# Side-chain changes at a nanobody interface with a Knr4/Smi1-like protein

A loop phenylalanine, accompanied by valine, proline and tyrosine side chains, marks the binding site on the target, a Knr4/Smi1-like domain-containing protein from Actinomycetes. The binder is a 126-residue nanobody. All structures and effects on binding are computational predictions, not measurements.

Target sequence: MALPPDLLARLDAAVALYGAGEPATRGQLEEAVRGLRVALDPGYVELVGRHGGCFVGVPVHGLRNAPLLEDTDVATLTRTFRRDGWDVAEEGLVIGFDGSGNPLVVTNDGPVVTSDHDTGERYVLAETFADLLDQNVPDLAPPEGER

Starting nanobody: QVQLVETGGGLVQPGGSLRLSCTASGFTFRVYFMRWVRQAPGKGLEWLSGIYPGGTIATYADSVKGRFTISRDNAKNTLYLQMNSLQPDDTAVYFCAASLPYDFFLSVDESDIDYWGQGTQVTVSS

The predicted pose of the binder on its target:
């Protein structure tokens, strides 16, 4: 399994709160991104295969997304950002965007990056997709001592 | 009962700074997308900034980018707005707002907000 078991349990809890998309198989994801020259991160495939496109502290678009996400599939999203001239979108798969419209990109080399729409400046958000999830998934367990 | 209570408003001279706080109770603060919103006299709502539940990803309106910093402390159920380089045009009532996350538009329909604060007045004047 590509995601640590403890992280996966936290992701399951977040999806139970925020809603699930429709699960997509690796084969379905590979077909959708054919020709985009992306490497599908194993953790991305595992998450989307389990829950579909979902919000887990950060947006993760799949093929069919949970209602809280815009219903744009990950391949269409990636093509759109590339067509619109975002250099970072050429580095991998655009899995979502922030409130200013900046893309969240899981790069083929592993790190997750974005760039600022105003300056074009590139930023590394996390060293891996799993790290991005770990940093952002909310803690849904009550604080110790509240039980 | 759900409450969002803003504090830290007041009178400040142009170029000054203020830090607003918004303390939440009665709901699970750490899973909500939080926003700062302001309303100047005679004007509509202006959506200033928002922050994801994890606290590491934030967005800003162009009008405040570079001057305002949103942050949150989930252990204290508190949202913050650090406001620097304040100008008279920043004079407004400032509200915090909570919603379940959406696909990340800072501006939303007011009906999409689950909880609103009472507001705190910020006045920037000589």
């Amino acid at each position: 399994m590509a995601l640590p078991p403890d992280l996966l349990a936290r992701l399951d809890a977040a999806v139970a709160l925020y809603g699930a998309g429709e699960p997509a198989t690796r084969g379905q994801l590979e077909e959708a991104v054919r020709g985009l020259r992306v490497a599908l991160d194993p953790g991305y495939v595992e998450l989307v295969g389990r829950h579909g496109g979902c919000f887990v502290g950060v947006p993760v678009h799949g093929l069919r997304n949970a209602p809280l996400l815009e219903d744009t599939d990950v391949a269409t999203l990636t093509r759109t950002f590339r067509r619109d001239g975002w250099d970072v979108a050429e580095e991998g798969l655009v899995i979502g965007f922030d409130g200013s419209g900046n893309p969240l990109v899981v790069t083929n080399d592993g790190p997750v990056v974005t760039s600022d729409h105003d300056t074009g400046e590139r930023y590394v958000l996390a060293e891996t997709f799993a790290d991005l999830l770990d940093q952002n998934v909310p803690d849904l367990a009550p604080p110790e001592g509240e039980r | 009962q759900v409450q969002l209570v803003e504090t830290g408003g007041g009178l400040v001279q142009p170029g000054g700074s203020l830090r607003l706080s918004c303390t939440a109770s009665g709901f699970t603060f750490r899973v909500y997308f939080m926003r700062w919103v302001r309303q100047a006299p005679g004007k509509g709502l202006e959506w200033l900034s928002g922050i994801y539940p994890g606290g590491t990803i934030a967005t800003y309106a162009d009008s405040v980018k570079g001057r305002f910093t949103i942050s949150r402390d989930n252990a204290k159920n508190t949202l913050y707005l650090q406001m620097n380089s304040l100008q008279p045009d920043d004079t407004a009532v400032y509200f915090c707002a909570a919603s379940l996350p959406y696909d990340f538009f800072l501006s939303v329909d007011e009906s999409d907000i689950d909880y609103w604060g009472q507001g705190t007045q910020v006045t920037v004047s000589s």

Numbering is sequential along each chain, not by an antibody scheme. The phenylalanine, target F55, initially touches binder Y52 and P53 in CDR2 and P101 and F104 in CDR3. CDR1 reaches target L17, Y18 and the C-terminal tail. Each round mutates the baseline, the best design so far.

## The hydrophobic patch around target F55

When P101Y and F104H are introduced into the starting design in round 1, predicted binding declines sharply. In the baseline, binder P101 rests against target Y18 and F55, while binder F104 contacts target F55, P59 and L69 and pairs its backbone with G99. The variant cannot be placed reliably. A bulky tyrosine may fit poorly where a compact, rigid proline sat, although the histidine could also contribute. Neither mutation is kept.

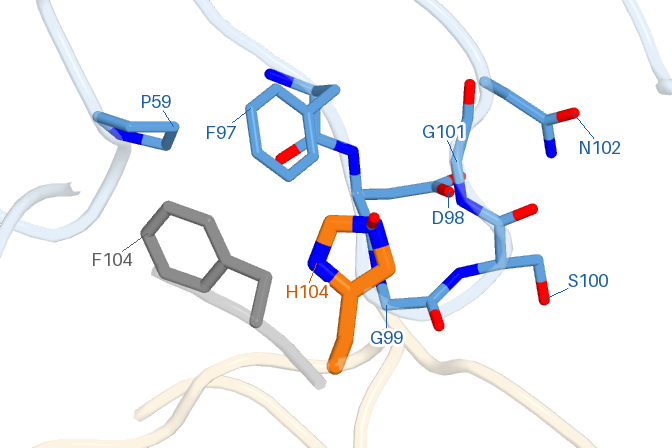
F104H, with the variant laid onto the earlier pose, showing the old side chain in gray, the new one in orange and target residues including P59, F97 and G99 in blue. Throughout, dashed lines are the polar contacts of just the one model drawn; some don't hold up in repeat predictions, and the text doesn't count them.

Carrying V31I and Y52A in round 2, the binder forms a far weaker predicted interaction than the baseline. Binder V31 originally touches target L17 and Y18, and binder Y52 covers target F55, V58 and P59. No dependable pose emerges for the variant. Removing an aromatic ring from this nonpolar surface seems a likelier cause than slightly enlarging the valine. The baseline stands.

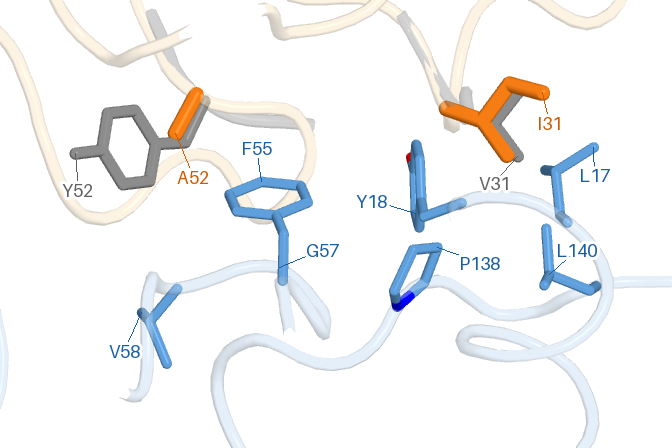
V31I and Y52A beside target L17, Y18, F55 and V58.

## CDR1 and the target's tail

With R30N and Y102F in round 3, the binder is expected to bind more avidly. Binder R30 hydrogen-bonds to the backbone of target D139, L140 and A141, whereas the shorter N30 reaches only D139. Binder F102 merely grazes target L68, against which the tyrosine lay. Elsewhere, binder P101 gains contact with target L68, binder Y52 loses target P59, and binder D103 loses target H61 and L69. These changes, mostly losses, do not explain the gain. Both mutations enter the baseline.

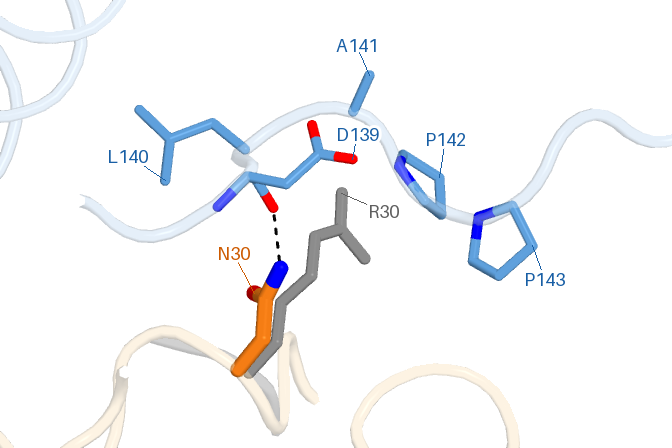
R30N beside the target segment from D139 to P143.

Round 4 evaluates N30V and V31W, and this binder is predicted to bind more weakly than the baseline. Valine lacks the amide through which binder N30 bonds to target D139. Tryptophan may be too large for the space binder V31 occupies among target L17, P138 and L140. The variant's pose is too uncertain to confirm either explanation, and both mutations are dropped.

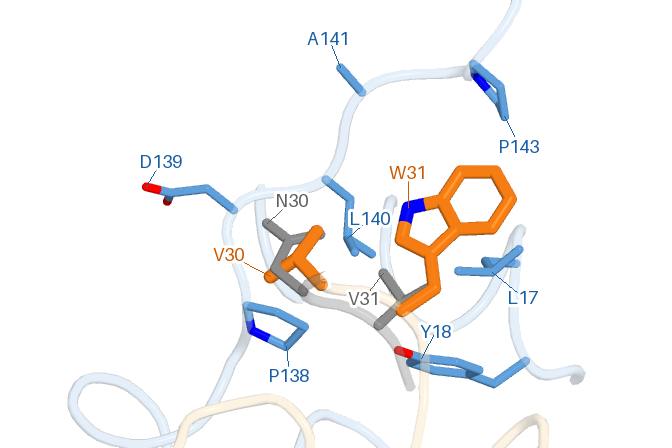
N30V and V31W near target L17, Y18, P138 and D139.

## CDR2 and the surface around target V58 and D98

When Y52F and T59Y are introduced in round 5, modelled binding improves. Binder Y52 touches only target F55 in the baseline, but F52 also reaches V58, P59 and D98. Binder Y59 keeps the threonine's contact with target G99 and adds D98. Broader aromatic packing plausibly outweighs the contacts lost between binder P101 and target L68 and between binder F104 and target F55. The pair is carried forward.

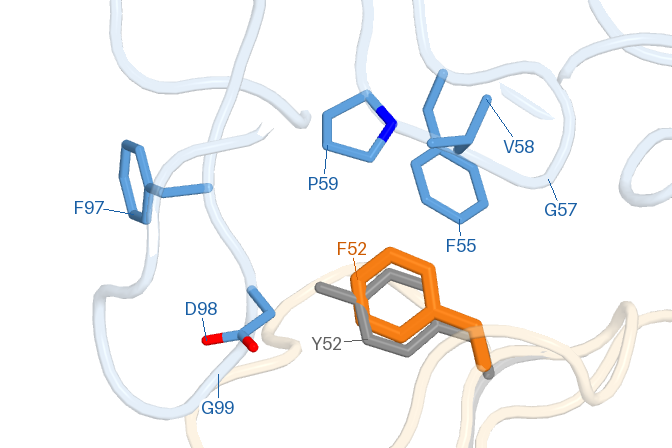
Y52F among target F55, V58, P59 and D98.

Carrying V31I and Y59T in round 6, the binder roughly matches the baseline in predicted strength. Binder I31 retains target L17, P138 and the backbone hydrogen bond to Y18, but loses L140. Binder T59 exchanges target D98 for contact with S100 and a hydrogen bond to the G99 backbone. The mutations may each be neutral or may offset one another. Neither is adopted.

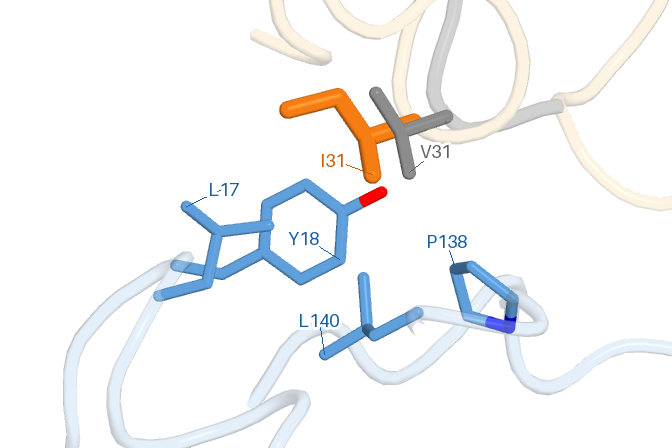
V31I among target L17, Y18, P138 and L140.

With I57M in round 7, the binder is expected to bind much as before. Binder I57 and M57 both lie against target V58 and L104, suggesting that either hydrophobic side chain serves here. Binder Y59 loses its contact with target D98 at no evident cost. Isoleucine stays.

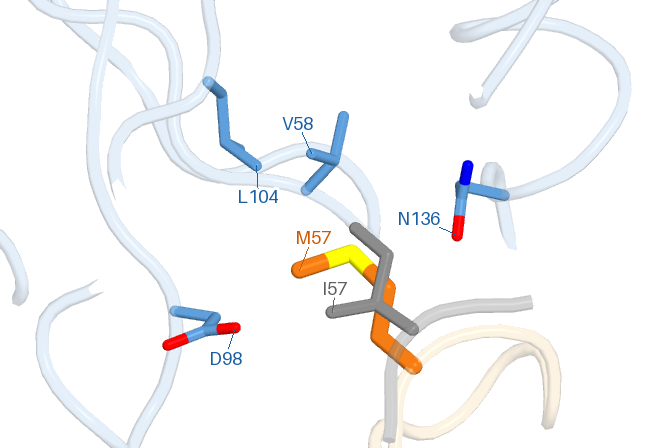
I57M near target V58, D98, L104 and N136.

Round 8 evaluates F52S and F105A, and computed binding is far weaker. In the baseline, binder F52 spans target F55, V58, P59 and D98, and binder F105 meets target F97. The variant has no well-defined placement. Its small side chains probably leave these surfaces uncovered, though the cost of each lost ring cannot be separated. Both phenylalanines remain.

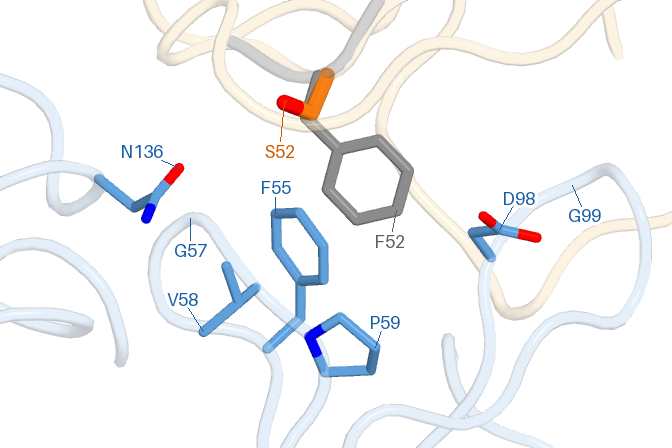
F52S facing target F55, V58, P59 and D98.

When Y59L and P101A are introduced in round 9, predicted binding falls steeply. Binder Y59 lies along target D98 and G99, and binder P101 against target Y18 and F55, but their replacements yield no trustworthy pose. Leucine may suit the polar loop poorly, while alanine offers less surface than proline and may loosen CDR3. The baseline is unchanged.

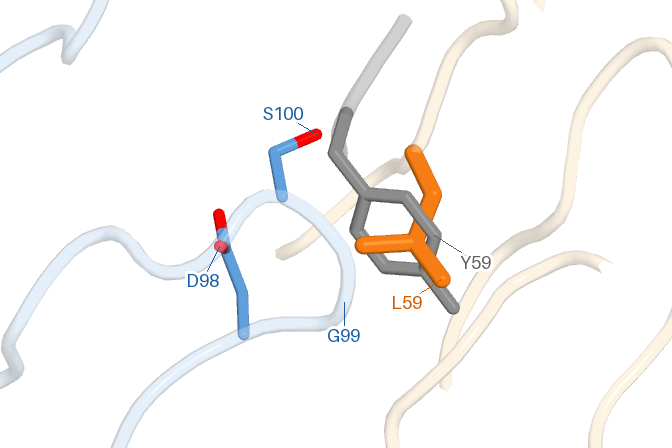
Y59L beside target D98, G99 and S100.

## The target's G99 loop, hydrophobic patch and tail

Carrying F104S and L106N in round 10, the binder forms a stronger predicted interaction. Binder F104 contacts target L69, F97 and D98, whereas S104 has no persistent partner. Binder L106 only brushes target G99, but N106 hydrogen-bonds to its backbone, and framework D62 gains a hydrogen bond to target H117. The benefit may come from these polar contacts or from relief of crowding at binder position 104. Both mutations are kept.

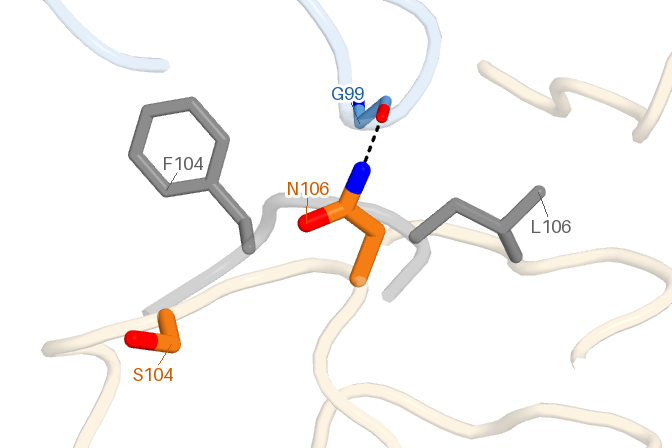
F104S and L106N near target G99, with the old binder laid onto the new pose.

With F52R and I57Y in round 11, the binder is expected to bind far less avidly. Binder F52 and I57 both touch target V58, and F52 also covers F55, P59 and D98. The variant's position is unresolved. Burying arginine on this largely nonpolar patch is probably costly despite the nearby aspartate, and tyrosine may add crowding. The pair is discarded.

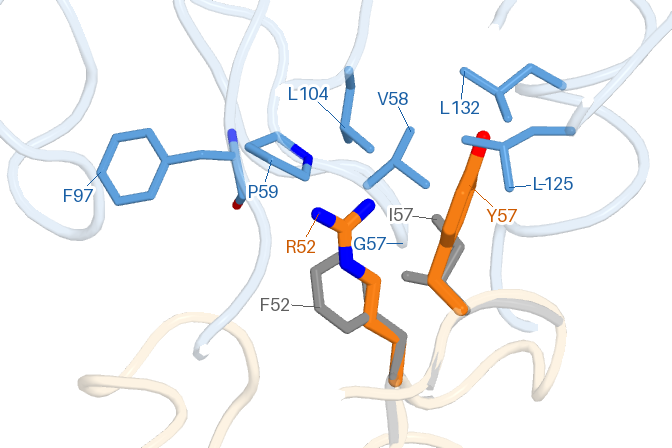
F52R and I57Y near target V58, P59, F97 and L104, with the variant laid onto the earlier pose.

Round 12 evaluates F33A alone, and this binder is predicted to bind more strongly. Binder F33 touches target F55, while A33 makes no lasting contact. Binder F102 also loses target F55, and binder N106 loses its hydrogen bond to target G99. The gain belongs to this mutation, yet the contacts do not account for it. One possibility is that the ring crowds neighbouring binder loops. A33 joins the baseline.

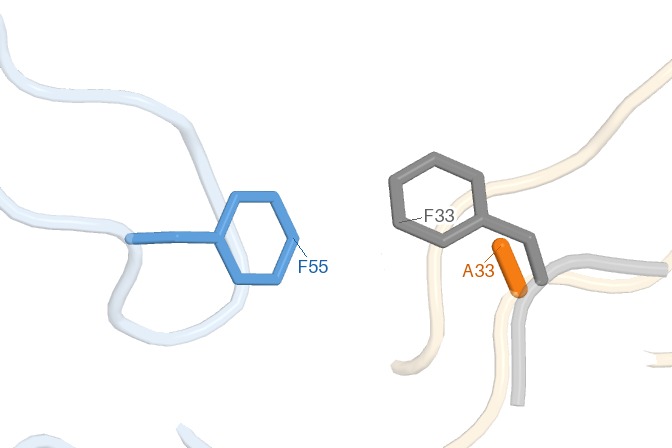
F33A next to target F55.

When N30R and D109S are introduced in round 13, computed binding improves. The restored binder R30 hydrogen-bonds to the backbone of target A141 as well as D139. Neither D109 nor S109 of the binder engages the target consistently. Both mutations make the binder more positive, which may suit this acidic target. Both are retained, and the result cautions against crediting asparagine for round 3.

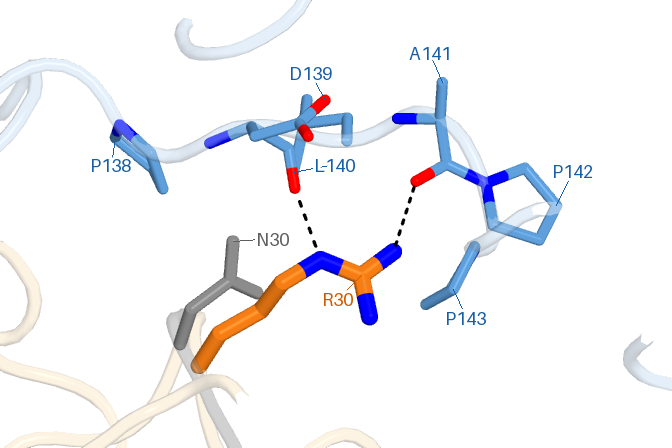
N30R along the target segment from P138 to P143.

## CDR3 along target L68 to E70, and the flanking contacts

Carrying P101V and F105K in round 14, the binder forms a much weaker predicted interaction. Binder V101 loses the proline's contacts with target Y18 and F55. Binder F105 sits against target E70, L77 and F97, but K105 only skims E70 despite their opposite charges. Binder D103 also loses target H61 and its backbone pairing with L68 and E70. Binder L100 and F102 now meet target Y18, suggesting that CDR3 slips out of register. Neither mutation is kept.

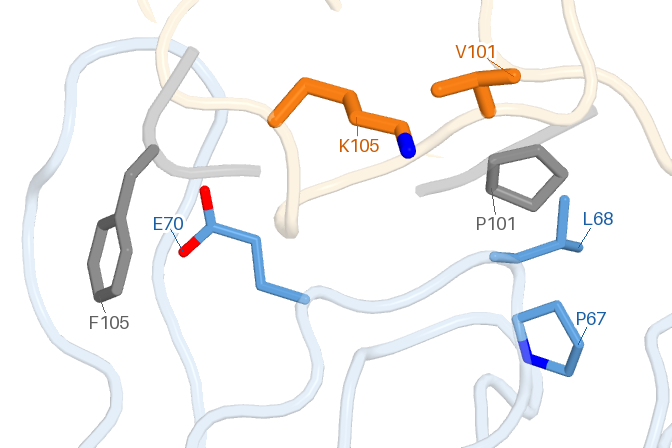
P101V and F105K near target P67, L68 and E70, with the old binder laid onto the new pose.

With Y59H and S104Y in round 15, the binder is expected to bind much less avidly. Binder H59 keeps target D98 and G99 but loses S100. Binder S104 lightly touches target E70 and F97, and the much larger Y104 makes only glancing contact with F97, D98 and G99. Contacts with target H61, D116 and P138 disappear elsewhere, so the added bulk may shift the whole binder. The baseline stands.

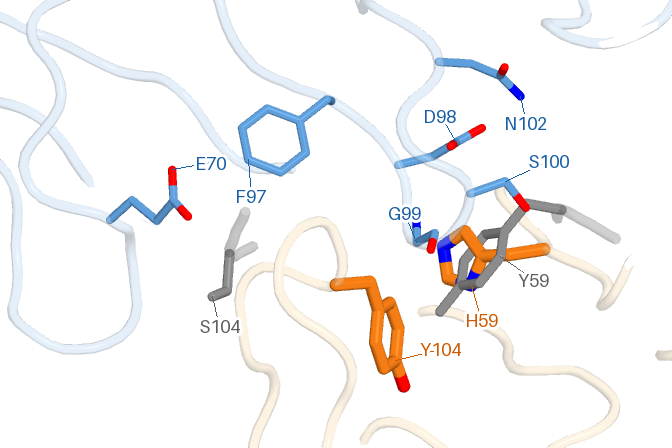
Y59H and S104Y near target E70, F97, D98, G99 and S100.

Round 16 evaluates P101I and F102I, and modelled binding is far weaker. Binder position 101 leaves target Y18 and F55 and scarcely reaches L68, while position 102 moves from target L68 to F55. Binder D103 loses the same contacts as in round 14. Since both variants lack P101, the proline plausibly holds CDR3 in shape for backbone pairing. Both mutations are dropped.

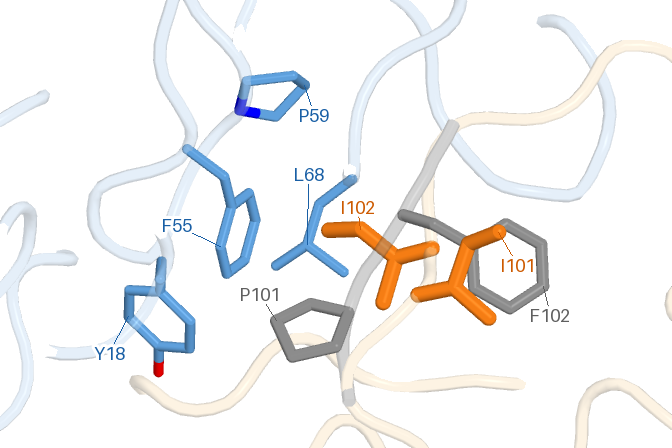
P101I and F102I among target Y18, F55, P59 and L68.

When V31M and I57V are introduced in round 17, predicted binding declines sharply. Binder M31 keeps target L17 and the backbone hydrogen bond to Y18 but trades P138 for L140. Binder I57 rests on target V58, whereas V57 only grazes V58, D98 and N136. Poorer fit at either position could contribute, although these modest changes do not fully explain so large a loss. Neither is adopted.

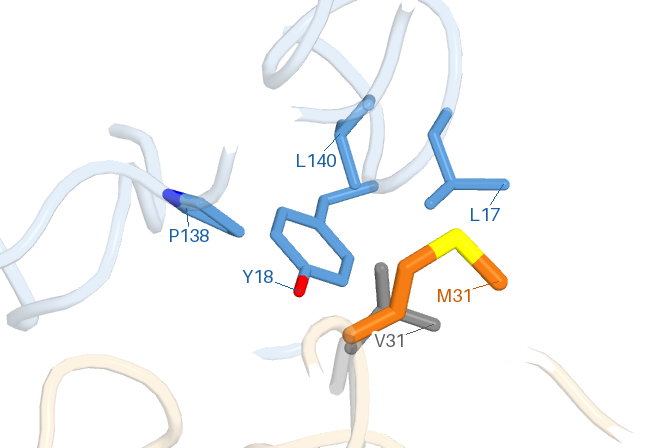
V31M beside target L17, Y18, P138 and L140.

## The whole interface

The best design is the one from round 13, predicted to bind far more strongly than the start and modelled with a confident interface. It carries F33A, Y52F, T59Y, Y102F, F104S, L106N and D109S.

Final nanobody: QVQLVETGGGLVQPGGSLRLSCTASGFTFRVYAMRWVRQAPGKGLEWLSGIFPGGTIAYYADSVKGRFTISRDNAKNTLYLQMNSLQPDDTAVYFCAASLPFDSFNSVSESDIDYWGQGTQVTVSS

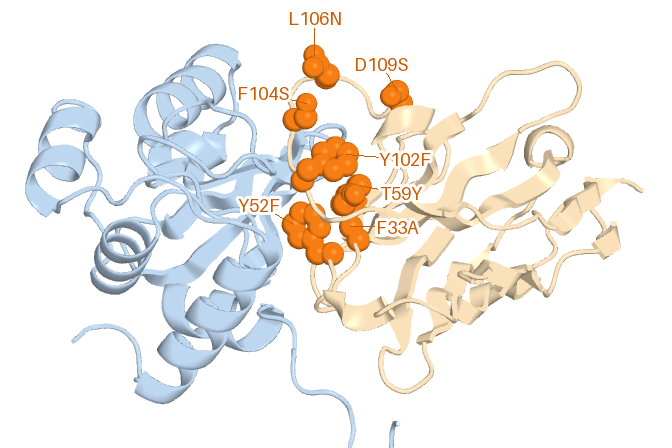
The final complex, with the target in pale blue, the binder in pale orange and side chains that differ from the start as orange spheres.

The predictions favor a CDR3 with proline at 101 against target Y18 and F55, and phenylalanine at 105 against target L77 and F97. Between them, binder D103 pairs with the backbone of target L68 and E70. Binder D103, P53, T56 and K65 all make contacts, but their requirements are untested.

In CDR2, the favored residues are phenylalanine at 52 over target V58 and P59, isoleucine or methionine at 57, and tyrosine or possibly threonine at 59 beside target G99. In CDR1, they are valine or isoleucine at 31 against target L17, and a hydrogen-bond donor such as arginine at 30 for the tail backbone. Small residues suit binder positions 33 and 104, even at the expense of contacts.

The predictions disfavor replacing binder P101, removing the rings at 52 or 105, placing long or bulky residues at 31, and putting polar aromatics at 104. Each of these cautions rests on paired mutations, with the most consistent support for keeping proline at 101 and an aromatic ring at 52.